# Mutating a minibinder against the LeuA allosteric domain

The target is the 2-isopropylmalate synthase LeuA allosteric (dimerisation) domain-containing protein from Thermotoga petrophila.

Target sequence: MKISSSGKRYRVEIALRDPHGKIFSGESEGPRTARNLLRLIGEAVTEAFNRAFHKYDDVSIDDIKETTLAGRRFVFAHLTFLKNGKESWRIGVAPLEKDLLQSIVLAVIDALIK

Starting binder sequence: DELDNLELIIKIYADGIVYIIEYFYDENGNFVIQFTERDEDDEDSAELVAVIPYKGKNFTIEIDEDIEDEDAKELLPLILKGPLNQ

All structures and binding effects described here are computed, and none has been measured.

## Y54W

Binder Tyr54 lies against target Lys98 and hydrogen-bonds to its backbone. With tryptophan in its place, predicted affinity is about the same. The new ring keeps the contact without the hydrogen bond, suggesting that an aromatic surface matters more here than the hydroxyl. The parent sequence, the best design so far, stays unchanged.

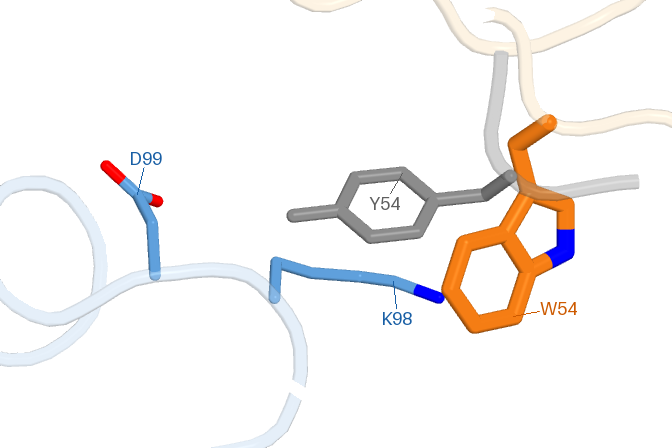
Y54W beside target Lys98 and Asp99, with the old side chain gray, the new one orange and target residues blue. Each close-up shows one of several predicted models, with close polar atoms joined by dashes; the text goes by what most predictions agree on, which may be fewer bonds.

## I12E + A14Q

Binder Ile12 touches target Tyr10 and Leu37, while binder Ala14 touches target Tyr10 and Arg32. The modelled interface deteriorates sharply, and the variant cannot be placed reliably. Burying a carboxylate against nonpolar side chains is a plausible cause, though the larger glutamine may contribute.

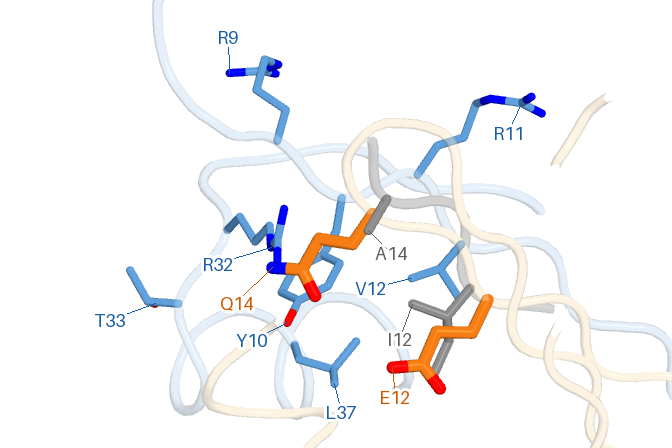
I12E + A14Q laid onto the parent's pose, near target Tyr10, Arg32 and Leu37.

## L8V

Binder Leu8, on the first strand, contacts target Leu16, Gln102 and Val105. Shortening it leaves predicted binding essentially unchanged, and the mutation is not kept. Valine still reaches target Leu16 and Val105, which apparently suffices.

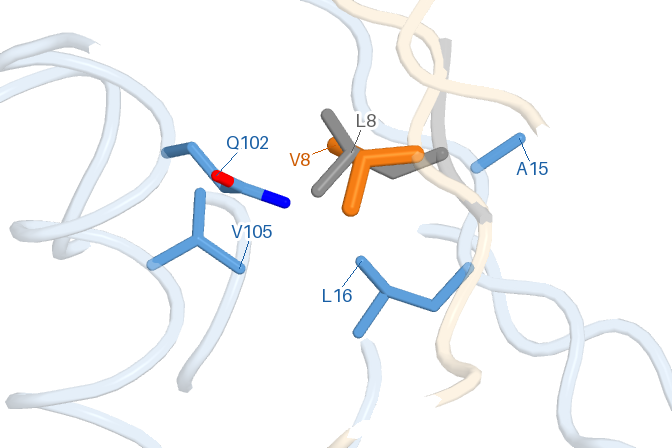
L8V with target Leu16, Gln102 and Val105.

## L6V + L8T

Binder Leu6, in the loop before that strand, shares target Leu16 with binder Leu8. Together these mutations are predicted to boost binding, and the variant becomes the parent sequence. Binder Val6 only grazes the target, while Thr8 keeps the contact with target Leu16 and hydrogen-bonds to target Gln102. Threonine resembles valine in shape, so its hydroxyl may supply the gain, but neither mutation is tested alone.

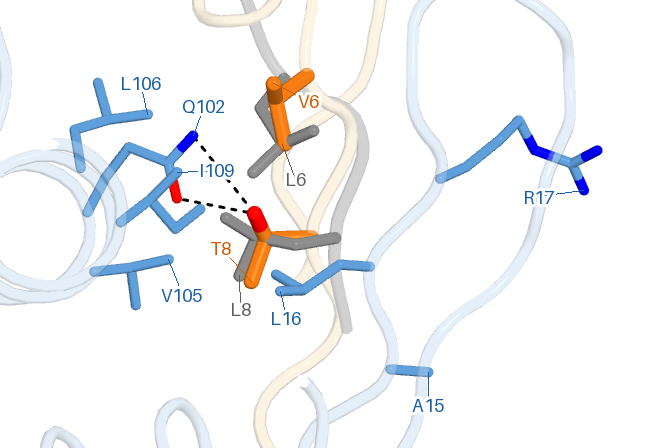
L6V + L8T among target Leu16, Gln102, Val105 and Leu106.

## E7D + I12L

Binder Glu7 forms a backbone hydrogen bond and a salt bridge with target Arg17, and binder Ile12 rests on target Tyr10 and Leu37. Predicted affinity is much lower. The shorter aspartate keeps only the backbone bond, and leucine trades target Tyr10 for Val12. Either change could be responsible, although both preserve the chemical class.

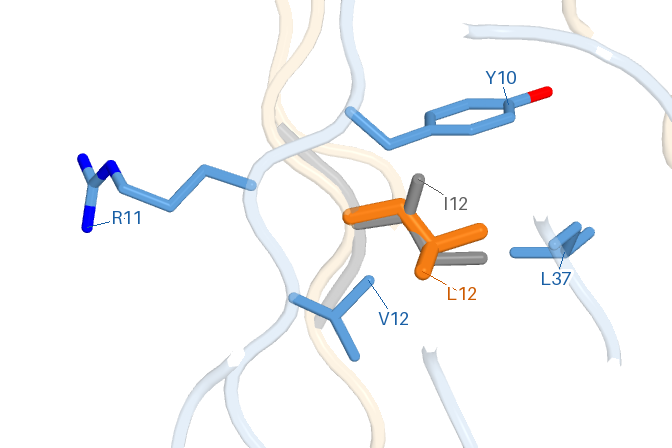
I12L with target Tyr10, Val12 and Leu37.

## L3Y + E7D + T8M

Binder Leu3 touches target Ile109, binder Glu7 pairs with target Arg17, and binder Thr8 meets target Leu16 and Gln102. The modelled interface holds steady, so the parent sequence stays. Tyrosine moves to target Ala15 and Ile23, methionine spreads across target Ile14, Leu16, Gln102 and Val105, and the salt bridge again disappears. E7D is tolerable in this setting, which casts suspicion on I12L in the previous variant, although the new contacts could mask a cost.

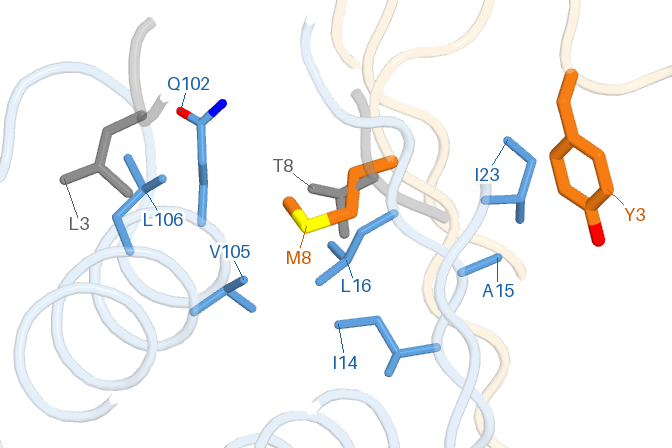
L3Y and T8M near target Ala15, Leu16, Ile23 and Gln102.

## Y54N

Binder Tyr54 leans on target Lys98. Asparagine here is predicted to destabilize the complex. It makes no lasting contact with the target, and binder Phe59 meets the lysine instead. Since tryptophan was tolerated, the position probably needs a large ring against the lysine's aliphatic stem.

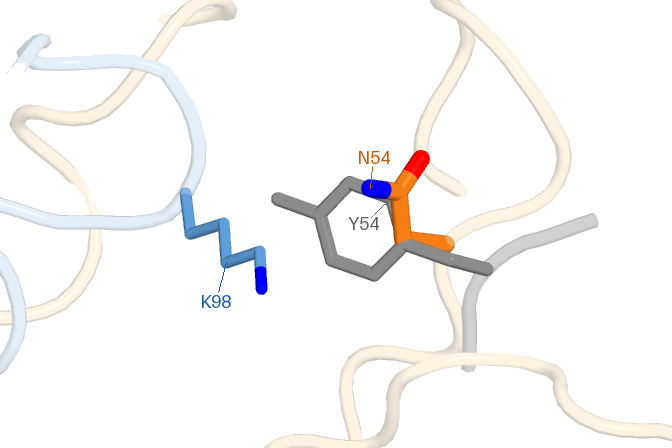
Y54N beside target Lys98.

## D15V

Binder Asp15, just past the first strand, forms salt bridges with target Lys8 and Arg32. This single mutation is predicted to diminish binding greatly. Valine loses both bridges and merely brushes target Gly7, so the negative charge appears important beside this basic patch.

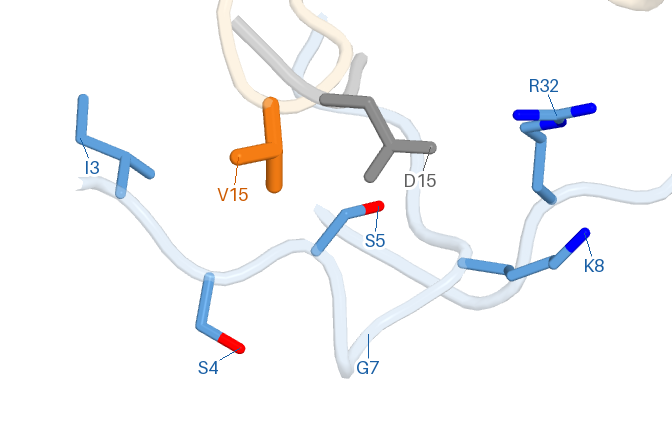
D15V near target Gly7, Lys8 and Arg32.

## T8W + A14L + G82W

Binder Thr8 hydrogen-bonds to target Gln102, binder Ala14 touches target Tyr10 and Arg32, and binder Gly82 sits loosely near target Arg73 and Leu96. With all three enlarged, the modelled interface deteriorates. The tryptophans find contacts, at position 8 with target Leu16, Gln102 and Leu106 and at position 82 with target Arg73 and Leu96, while leucine keeps the alanine's partners. However, the threonine's hydrogen bond is gone, as are the salt bridges from binder Asp15 to target Arg32 and binder Lys81 to target Glu66. The combined bulk may displace these polar pairs.

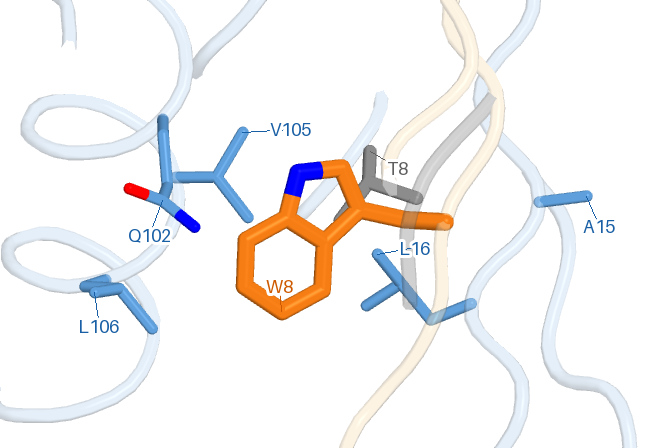
T8W with target Leu16, Gln102 and Leu106.

## E2Y

Binder Glu2, in the N-terminal loop, makes only glancing contact with target Pro19. Predicted affinity is higher with tyrosine, and this variant becomes the parent sequence. Binder Tyr2 hydrogen-bonds to target Asp18 and nestles against target Pro19, His20, Ile109 and Ile113. A ring with a polar tip seems well matched to this largely nonpolar patch with an acid at its edge.

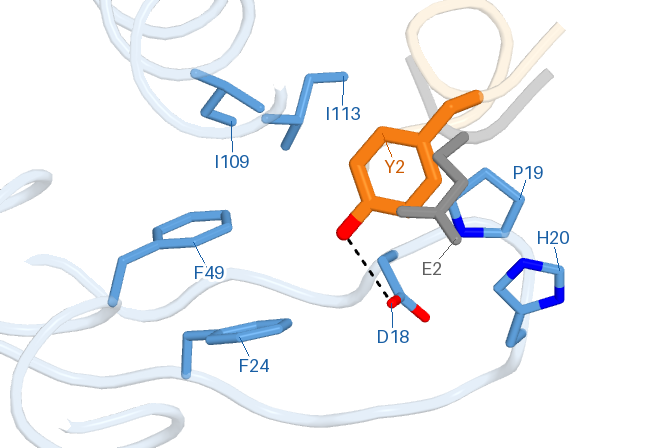
E2Y among target Asp18, Pro19, His20, Ile109 and Ile113.

## I10Y + F31L

Binder Ile10 fits against target Ile14 and Ile41, and binder Phe31 against target Lys98. The pair is predicted to destabilize the complex severely, leaving no dependable binding arrangement. Tyrosine may be too large and polar for the space between the isoleucines, but the loss of the ring at position 31 could also matter.

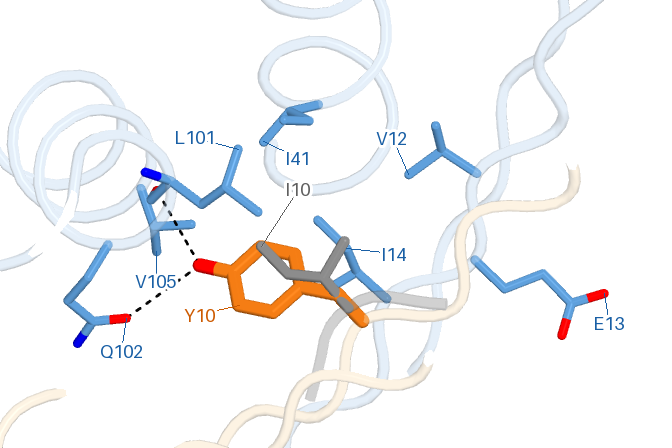
I10Y near target Ile14, Ile41 and Leu101.

## L3A + Y13R + L78F

Binder Leu3 contacts target Leu106, Ile109 and Asp110. Binder Tyr13 lies across target Arg11 and Glu13, and binder Leu78 makes a backbone hydrogen bond with target Leu100. The modelled interface deteriorates markedly. Alanine scarcely reaches the target, arginine keeps only its backbone bond to target Arg11, and phenylalanine contacts target Ala34, Leu37, Leu38 and Leu101 without the leucine's backbone bond. Lost packing and a positive charge beside target Arg11 are both plausible costs.

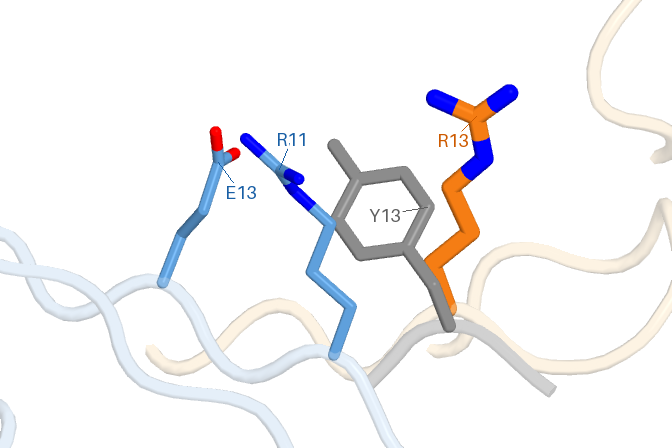
Y13R with target Arg11 and Glu13.

## I12Y + P83D

Binder Ile12 sits against target Tyr10 and Leu37, and binder Pro83 against target Lys98. Predicted affinity is far lower, and the binder's placement becomes uncertain. Another replacement of the isoleucine fares badly, hinting at a tight shape requirement, though removing the proline may also unsettle its loop.

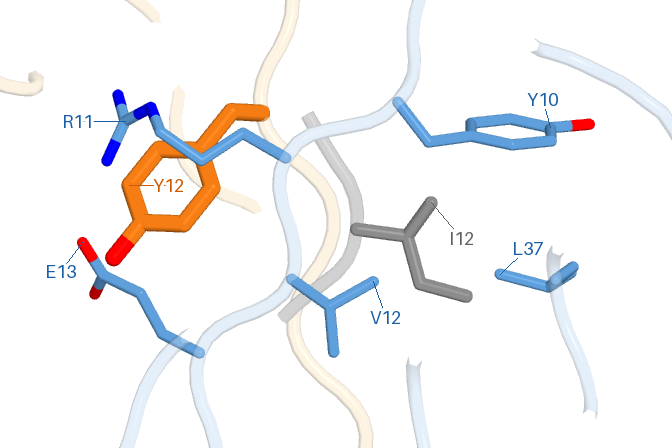
I12Y laid onto the parent's pose, near target Tyr10, Val12 and Leu37.

## Y2F + I12V

Binder Tyr2 hydrogen-bonds to target Asp18 and covers the neighbouring patch, while binder Ile12 contacts target Tyr10 and Leu37. These small trims are predicted to diminish binding. Valine keeps both partners, but phenylalanine loses the hydrogen bond and shifts from target Pro19, His20 and Ile113 toward Phe24. The hydroxyl may hold the ring in place, although a cost from valine cannot be excluded.

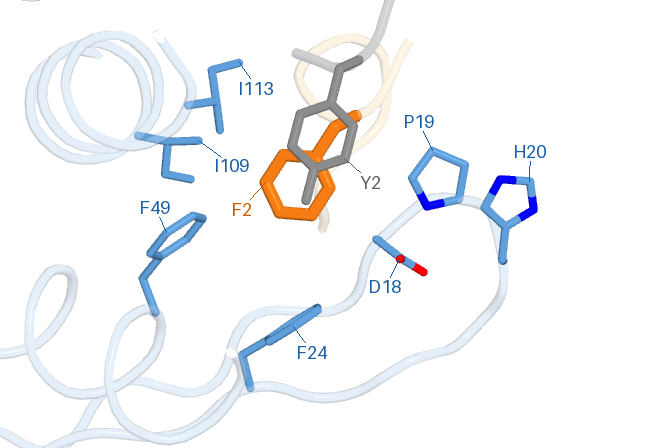
Y2F with target Asp18, Phe24 and Ile109.

## Y13F

Binder Tyr13 covers target Arg11 and Glu13 and hydrogen-bonds to the glutamate. Removing its hydroxyl makes little difference to predicted affinity, and the parent sequence stays. Phenylalanine retains the packing and the backbone bond to target Arg11, so the side-chain hydrogen bond looks dispensable.

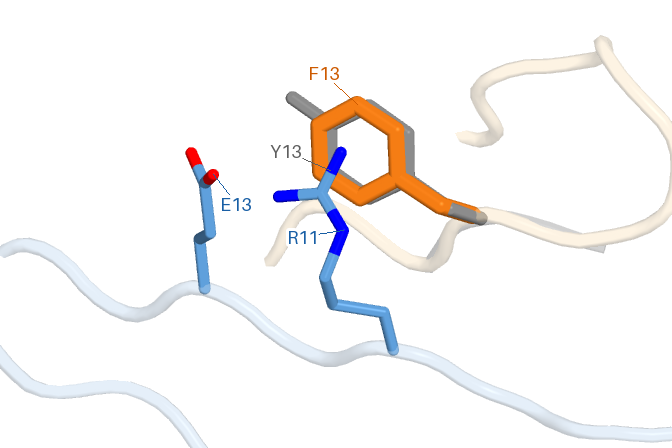
Y13F against target Arg11 and Glu13.

## Y2R + Y23S

Binder Tyr2 occupies the patch by target Asp18. Binder Tyr23, on the second strand, hydrogen-bonds to target Asp99 and touches target Gln102. Replacing both is predicted to destabilize the complex. Arginine only skims target Pro19, with no salt bridge to Asp18, and serine hardly reaches the tyrosine's partners. Each lost ring probably costs something, but their shares cannot be separated.

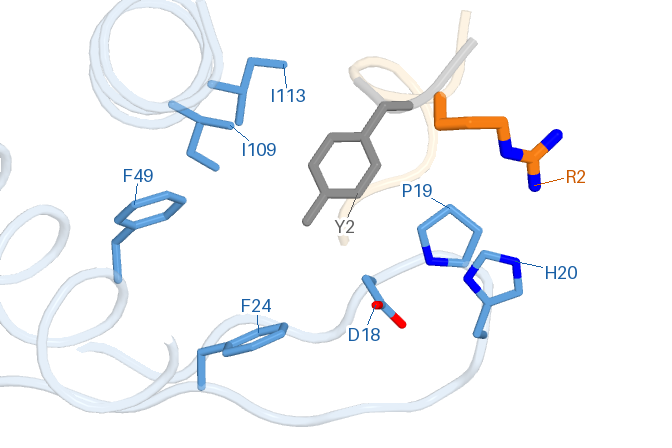
Y2R near target Asp18, Pro19 and His20.

## Y13F + D71E + E74L

Binder Tyr13 lies over target Arg11 and Glu13. In the binder's helix, Asp71 forms a salt bridge with target Arg32, and Glu74 has no persistent target partner. The modelled interface improves, and all three mutations enter the parent sequence. Binder Glu71 keeps the bridge and also touches and hydrogen-bonds to target Tyr10, while binder Leu74 stays clear of the target. Because Y13F alone was neutral, the glutamate's longer reach is the likeliest explanation, though leucine might help by stabilizing the helix.

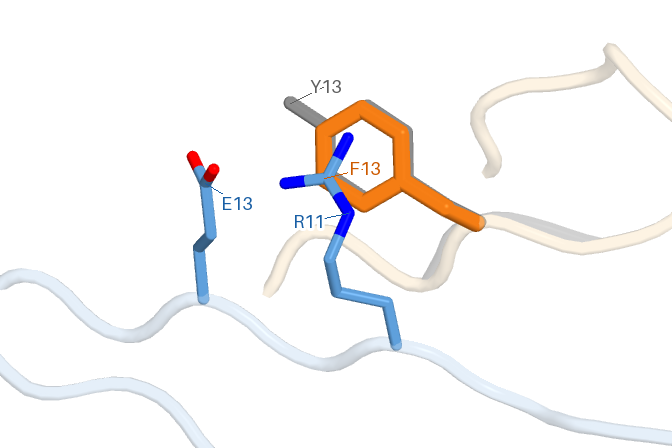
Y13F with target Arg11 and Glu13.

## Y23M

Binder Tyr23 contacts target Asp99 and Gln102, hydrogen-bonding to the aspartate. With methionine, predicted affinity is drastically lower, and no trustworthy complex emerges. A flexible thioether replaces neither the rigid ring nor its hydroxyl, so this tyrosine appears to be an anchor.

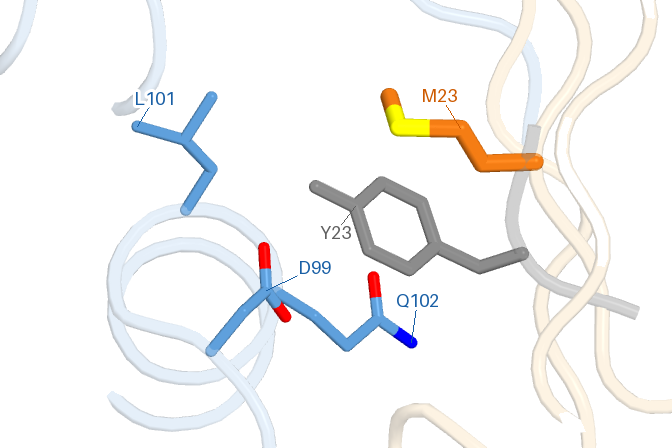
Y23M laid onto the parent's pose, near target Asp99, Leu101 and Gln102.

## E71D + L78E

Binder Glu71 engages target Tyr10 and Arg32, while binder Leu78 touches target Leu101 and bonds to the backbone of target Leu100. The mutations are predicted to diminish binding, and the parent sequence stays. Neither new residue holds a contact, and binder Lys81 loses its salt bridge to target Glu66. A shorter acid and a charge facing nonpolar residues may together loosen the helix from the target.

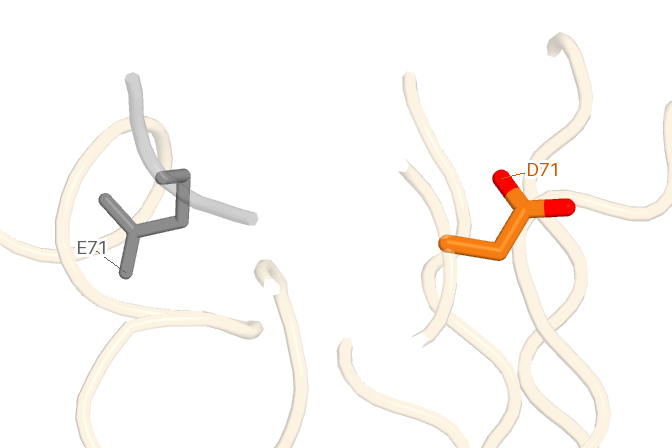
E71D, with the parent binder laid onto the variant's pose and no target residue close enough to draw.

## The best design

The best design carries E2Y + L6V + L8T + Y13F + D71E + E74L. Its predicted affinity is much higher than that of the starting binder, and its interface is modelled with confidence.

Final binder sequence: DYLDNVETIIKIFADGIVYIIEYFYDENGNFVIQFTERDEDDEDSAELVAVIPYKGKNFTIEIDEDIEDEEAKLLLPLILKGPLNQ

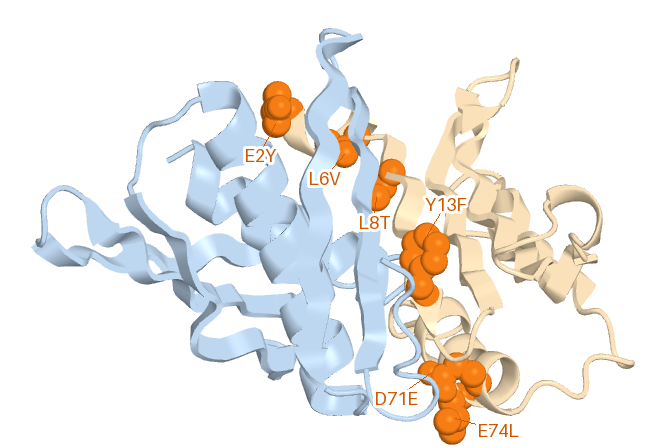
The final complex, with the target pale blue, the binder pale orange and the mutated side chains as orange spheres.

## What this target wants from a binder

The predictions favor a binder strand, residues 7 to 13, paired through its backbone with target Arg11 to Arg17. Isoleucines at binder positions 10 and 12 face the target's nonpolar surface and are best left alone, since every variant replacing either fares worse, though always alongside another mutation. Position 8 is more permissive, with threonine offering a hydrogen bond to target Gln102.

Around the strand, the models favor aromatic binder residues: tyrosine at 2 by target Asp18, tyrosine at 23 by target Asp99, tyrosine or phenylalanine at 13, and tyrosine or tryptophan at 54 against target Lys98. They also favor acids near target Arg32, with aspartate at binder position 15 and probably glutamate at 71, and leucine at binder position 78 beside target Leu101.

The changes to avoid, by these predictions, are removing the charge at binder position 15, giving up the rings at 2, 23 or 54, placing acids against nonpolar patches, and enlarging several interface residues at once.